Target, ribosomal RNA large subunit methyltransferase H: MQLNLVCVGERMPSWVNEGYEEYARRLPRECALMLREIAPGKRTRNCDIQRILADEGQRMLAAVGGNAHIVTLDVGGKDWSTRELAEVLARWLREGRDIALLVGGPDGLSDACRQRAAESWSLSRMTFPHPLVRVIVAEQLYRAWTLLNNHPYHR

Starting binder, a 119-residue nanobody: EVQLVESGGGLVQPGGSLRLSCAASGFTLSDSLMSWVRQAPGKGLEWIGRINSEDIIVYNPSLQSLVTISRDNSKNTLYLQMNSLRAEDTATYYCARSKTGKPMEYDYWGQGTTVTVSS

A model of the two together, with the target as the first chain:
Amino acid sequence: MQLNLVCVGERMPSWVNEGYEEYARRLPRECALMLREIAPGKRTRNCDIQRILADEGQRMLAAVGGNAHIVTLDVGGKDWSTRELAEVLARWLREGRDIALLVGGPDGLSDACRQRAAESWSLSRMTFPHPLVRVIVAEQLYRAWTLLNNHPYHR
Amino acid sequence: EVQLVESGGGLVQPGGSLRLSCAASGFTLSDSLMSWVRQAPGKGLEWIGRINSEDIIVYNPSLQSLVTISRDNSKNTLYLQMNSLRAEDTATYYCARSKTGKPMEYDYWGQGTTVTVSS
């Protein structure tokens, strides 16, 4: 099973890339985490945000396989505890489908992404800068994996 | 001394059910990551599933409808319930303890118990 983290946002600062890789490289082949960056739409003074979101969403959905299990990162999603995320990861591993984790840019995700989502995950009620979200997701997935496998990190 | 002893194997008819046991000694079973693994004649090892210390179970997707893993901590014993058995389920079944943090690396194995599914 592959975890595809699809994020709107390119050319991140080095600390973001290093933070993401610190945790992503710790995940084993059974749930390898792969990052796919989507170029953000150009926001001008008179831009149509809904058209930009629709374009970003289409490109995100095109980046994943047609049979992928889509999970949106959204403040309105389920706020899983570490144990609950581990149970979710165990379910994903049991089903064996590739997972697509969708992270929008500053203006969020398109309606198309939300409509195709099988699940929705909320990291917190708090608002995070979008570059930080990918680092947090990588760390939380690693933490969940360590709980599943009795690795002392999760404590 | 760490020991794992499987039992409950034998001859069973197609469609039958069987429960295998793995008695552990020399360590507390519930503190470990434990797996069931099988090997059919002339085939490689096939991982069935594992149970962690928090009772979270991960199954091989191809076998999840056929098997149930459980643990009785008072008897320090791991179980594999198998249902609707078919000839292709004929194999030697092992329980194994994973190394800490390395779920596919095993430091101890049982001797195995043989299941034969045949009319």

The site comprised two largely helical stretches of the target, around R83–R94 and W145–N150, and the loop residue E30. The nanobody engaged it mainly through CDR2, with further contacts from L33 in CDR1, Q64 in the framework and P103 in CDR3. Numbering is sequential along each chain and follows no antibody scheme. None of these binders was made or assayed, and all structures and binding effects are predictions. The starting binder served as the first lead.

Mutant I56L/V58W had a far lower predicted affinity than the current lead. Binder I56 had packed against target R83, E87 and L148, and V58 against target A90 and L93, but the mutant could not be placed reliably. Tryptophan may have been too bulky for this helical surface, although the pair alone did not separate the two replacements.

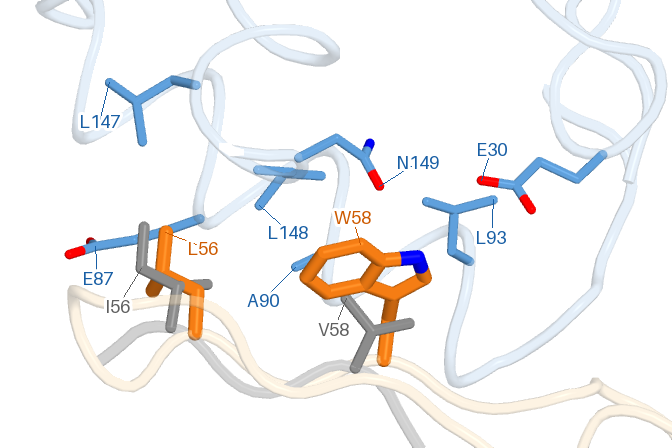
I56L/V58W near target E87, A90, L93 and L148, with old side chains in gray, new ones in orange and target residues in blue. The close-ups each come from a single predicted structure, whose polar contacts are dashed; the text follows the consensus of the predictions, so the two can differ.

Upon R50E/I57D, the complex was predicted to form much less readily. Binder R50 had made a salt bridge with target E30 and a hydrogen bond to target N149, whereas I57 only grazed target A90. No dependable binding mode remained. Repulsion between the new glutamate and E30 was a plausible cause, though I57D may have contributed.

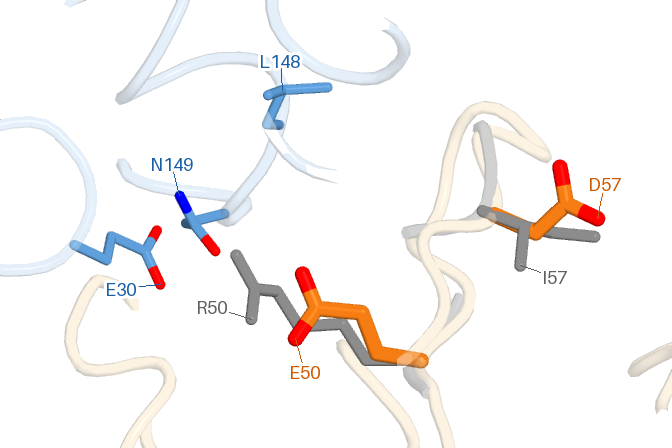
R50E/I57D laid onto the earlier design's pose, with target E30, L148 and N149.

With G101P in place, the modelled binder fell far short of the current lead and lacked a well-defined position. G101 in CDR3 had lightly contacted target W145 and N149–H151. Proline restricts the backbone and removes its amide hydrogen, which may have prevented this close approach.

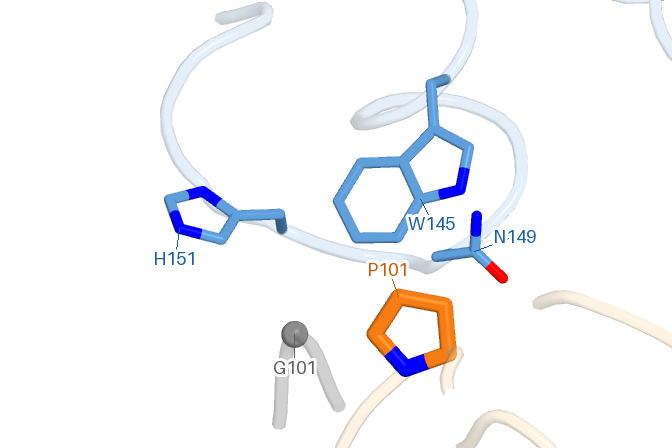
G101P laid onto the earlier design's pose, with target W145, N149 and H151.

I56T was predicted to bind much more loosely than the current lead. The packing of binder I56 against target R83, E87 and L148 gave way to an uncertain arrangement. Threonine, smaller and more polar, probably covered the leucine and the aliphatic parts of the two charged residues poorly.

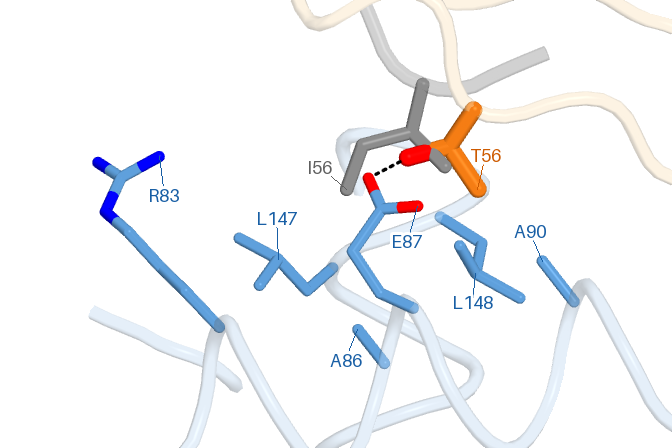
I56T with target R83, E87, L147 and L148.

Against the current lead, K102R was predicted to leave binding about the same. Neither side chain held a steady target contact, consistent with a tolerant CDR3 position. Elsewhere, binder Q64 gained a hydrogen bond to the target R94 backbone and binder T100 met target N150, without evident benefit. The replacement was not kept.

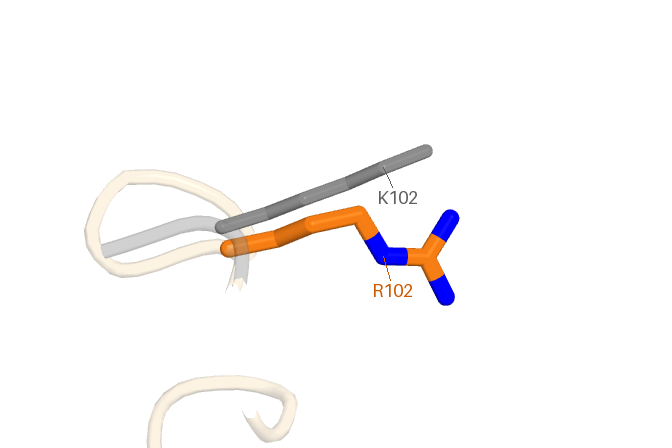
K102R, with no target residue close enough to be drawn.

The computed effect of E54V on binding was strongly negative. Binder E54 had held target R83 through a salt bridge and a backbone hydrogen bond while resting against target L147. Valine cannot pair with the arginine's charge, which likely explained why no convincing complex emerged.

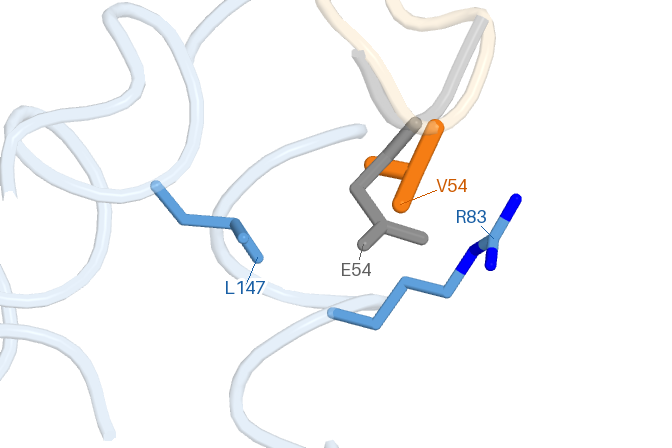
E54V with target R83 and L147.

Mutant R50K showed a much lower predicted affinity than the current lead, and its placement was unreliable. Positive charge alone therefore seemed insufficient. Lysine is shorter and lacks the branched guanidinium group that presumably let arginine engage target E30 and N149 together.

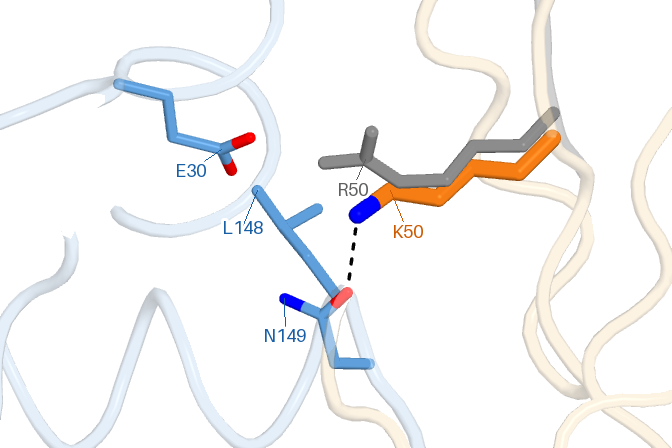
R50K with target E30, L148 and N149.

Upon L33N, the complex was expected to form far less readily. Binder L33 had lain against target N149, and no clear interface survived its replacement. Although two asparagines can hydrogen bond, this result suggested that the leucine's nonpolar packing mattered more.

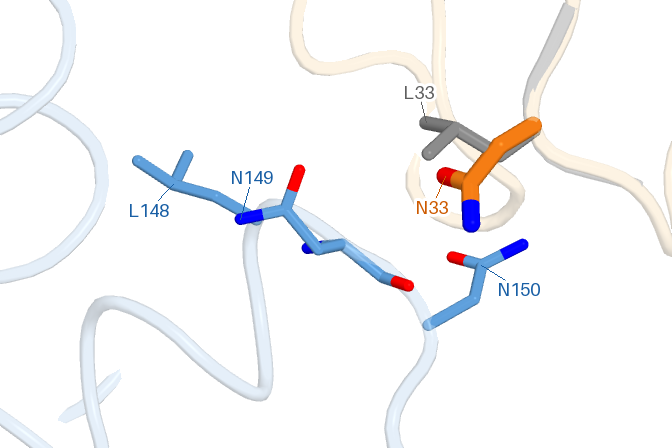
L33N laid onto the earlier design's pose, with target L148, N149 and N150.

With L33Y/G101N in place, the binder was predicted to underperform the current lead by a wide margin. Both original residues had bordered target N149, and the mutant found no settled orientation. Two larger side chains may have crowded that spot, but their effects could not be separated.

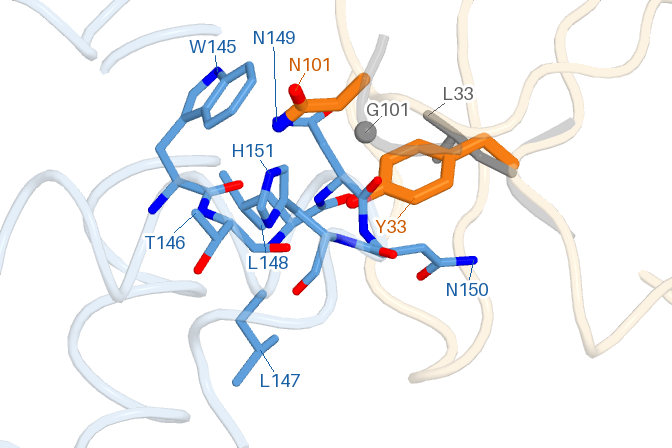
L33Y/G101N laid onto the earlier design's pose, with target W145 through H151.

I56L was predicted to bind more tightly and became the current lead. Leucine kept the contacts with target R83, E87 and L148 and added L147, perhaps because its branch lies farther from the backbone. Binder P61 also reached target G96, while binder V58 lost target A90. By comparison, the earlier I56L/V58W result now pointed to the tryptophan.

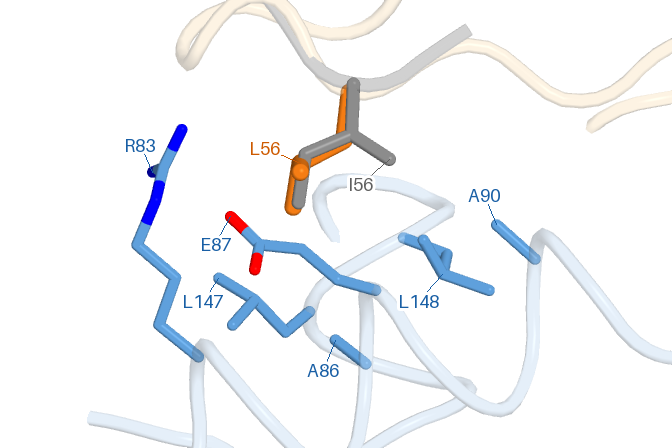
I56L with target R83, E87, L147 and L148.

Against the current lead, Y59A was predicted to give a better binder, and it was carried forward with I56L. Alanine still touched target R94, and the backbone of binder I57 gained a hydrogen bond to that arginine. Removing the ring may have let R94 approach the CDR2 main chain. Binder V58 regained target A90 but lost L148, and binder L56 lost target L147.

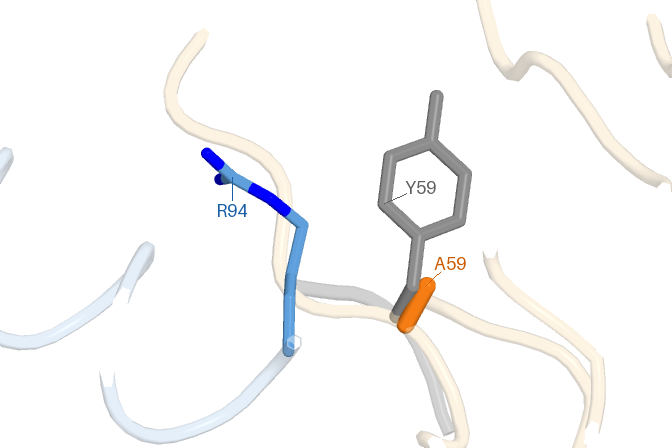
Y59A with target R94.

The predicted effect of I57Q on binding was negative. Glutamine retained the backbone hydrogen bond to target R94, so the contacts did not explain the decline.

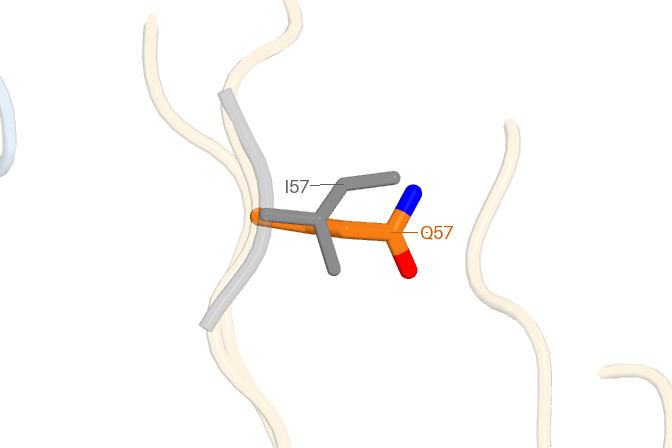
I57Q, with no target residue close enough to be drawn.

Mutant R50Y had a far lower computed affinity than the current lead and no trustworthy bound geometry. Uncharged tyrosine could not replace the salt bridge to target E30, and its rigid ring may have missed target N149. As with lysine, the result suggested a specific need for arginine.

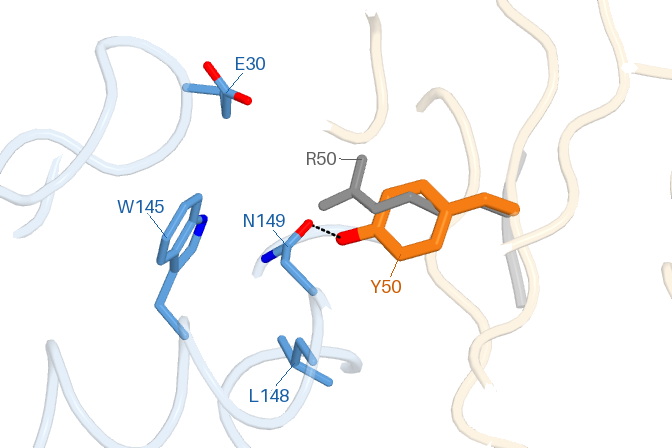
R50Y with target E30, W145, L148 and N149.

Upon L33P, the complex was predicted to form much less readily, and the binder could not be positioned with confidence. Proline probably lacked the reach to cover target N149 as leucine had, and it may also have distorted the CDR1 backbone.

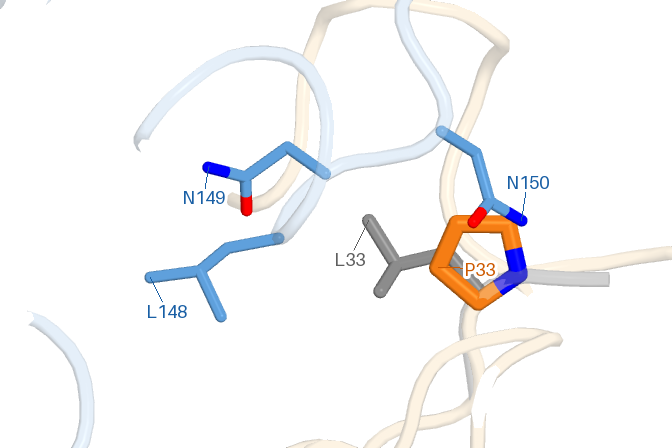
L33P laid onto the earlier design's pose, with target L148, N149 and N150.

With I57V in place, the binder roughly matched the current lead in predicted binding, and the lead was retained. The backbone hydrogen bond to target R94 persisted. Valine, unlike glutamine, shares isoleucine's nonpolar, β-branched character, which may have supported the local conformation.

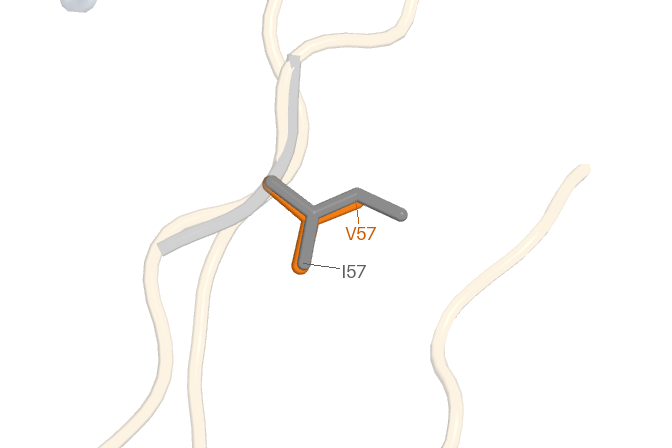
I57V, with no target residue close enough to be drawn.

L33F was predicted to bind far more loosely than the current lead. No credible interface replaced the one in which leucine met target N149. Hydrophobicity alone thus appeared inadequate, and the flat, larger ring probably fitted the space poorly.

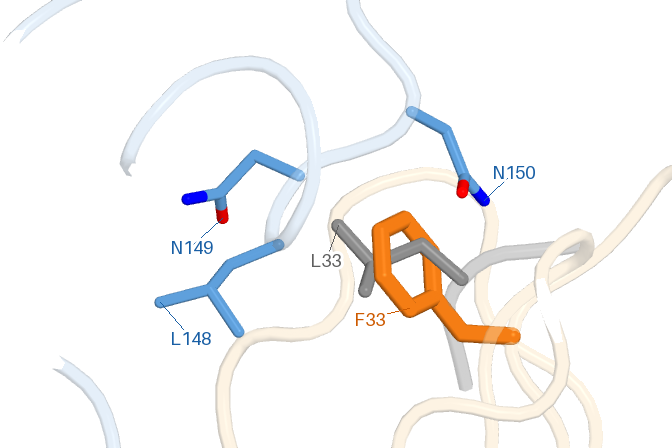
L33F with target L148, N149 and N150.

L33N, now made in the I56L/Y59A lead, was again predicted to give a much poorer binder. Its placement was as doubtful as before, suggesting that the CDR2 replacements had not relieved the need for leucine against target N149.

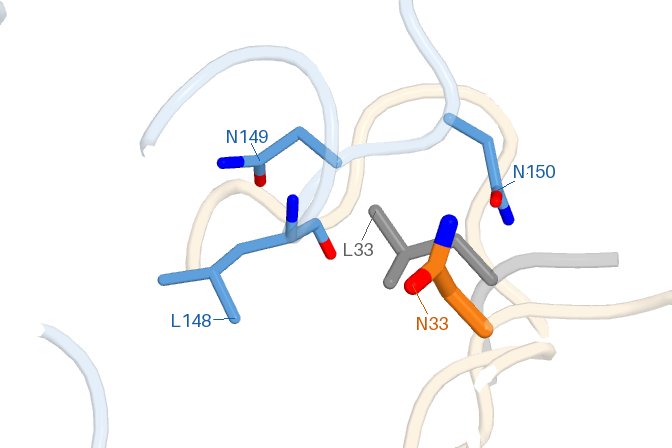
L33N with target L148, N149 and N150.

The modelled effect of D31K/L56I on binding was positive, and this mutant became the current lead. Binder position 31 only brushed target N150 as either aspartate or lysine, and the restored I56 packed against target R83, E87 and L148 as leucine had. These contacts did not explain the gain, and neither replacement could be credited alone.

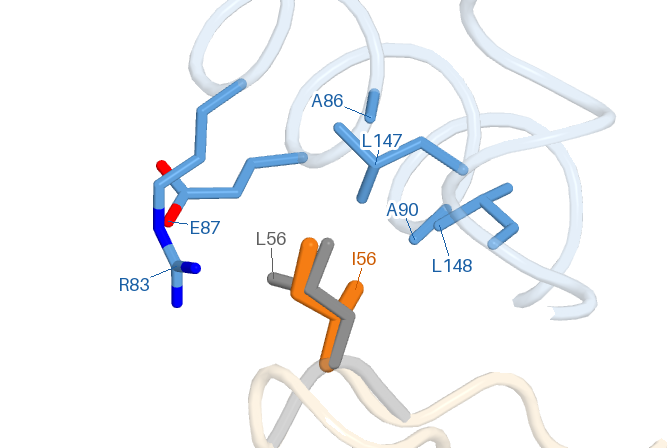
L56I with target R83, E87, L147 and L148.

The best design overall was this last mutant: EVQLVESGGGLVQPGGSLRLSCAASGFTLSKSLMSWVRQAPGKGLEWIGRINSEDIIVANPSLQSLVTISRDNSKNTLYLQMNSLRAEDTATYYCARSKTGKPMEYDYWGQGTTVTVSS

It differed from the start by D31K/Y59A and was predicted to bind far better, with a confidently modelled interface. In that complex, binder G101 shared a backbone-to-backbone hydrogen bond with target N149, and framework P61 lay against target R94, E95 and G96.

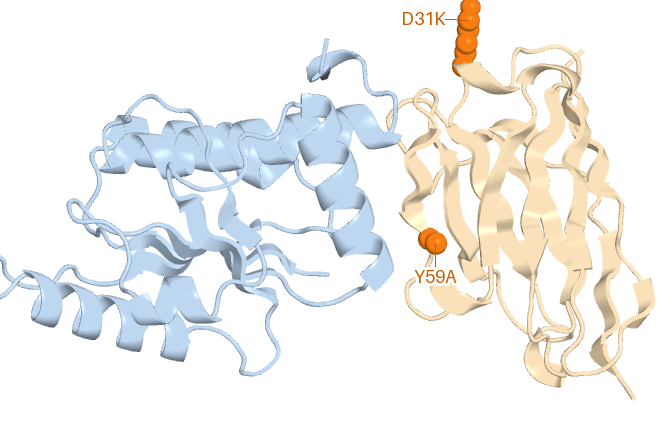
The whole final complex, with the target in pale blue, the binder in pale orange and side chains that differ from the start as orange spheres.

Overall, the predictions favored a binder with two charged CDR2 anchors, R50 for target E30 and N149 and E54 for target R83. Between them, binder N52 and S53, which were never varied, hydrogen bonded to the target L147/L148 backbone and to N150, respectively. Around target N149, the models preferred leucine at binder position 33 and glycine at 101. Along the target R83–R94 helix, they favored isoleucine or leucine at 56, isoleucine or valine at 57, valine at 58, and alanine over tyrosine at 59. They argued against replacing either charged anchor, even R50 with lysine, and against asparagine, proline or aromatic rings at 33, proline at 101, polar side chains at 56 or 57, and probably great bulk at 58.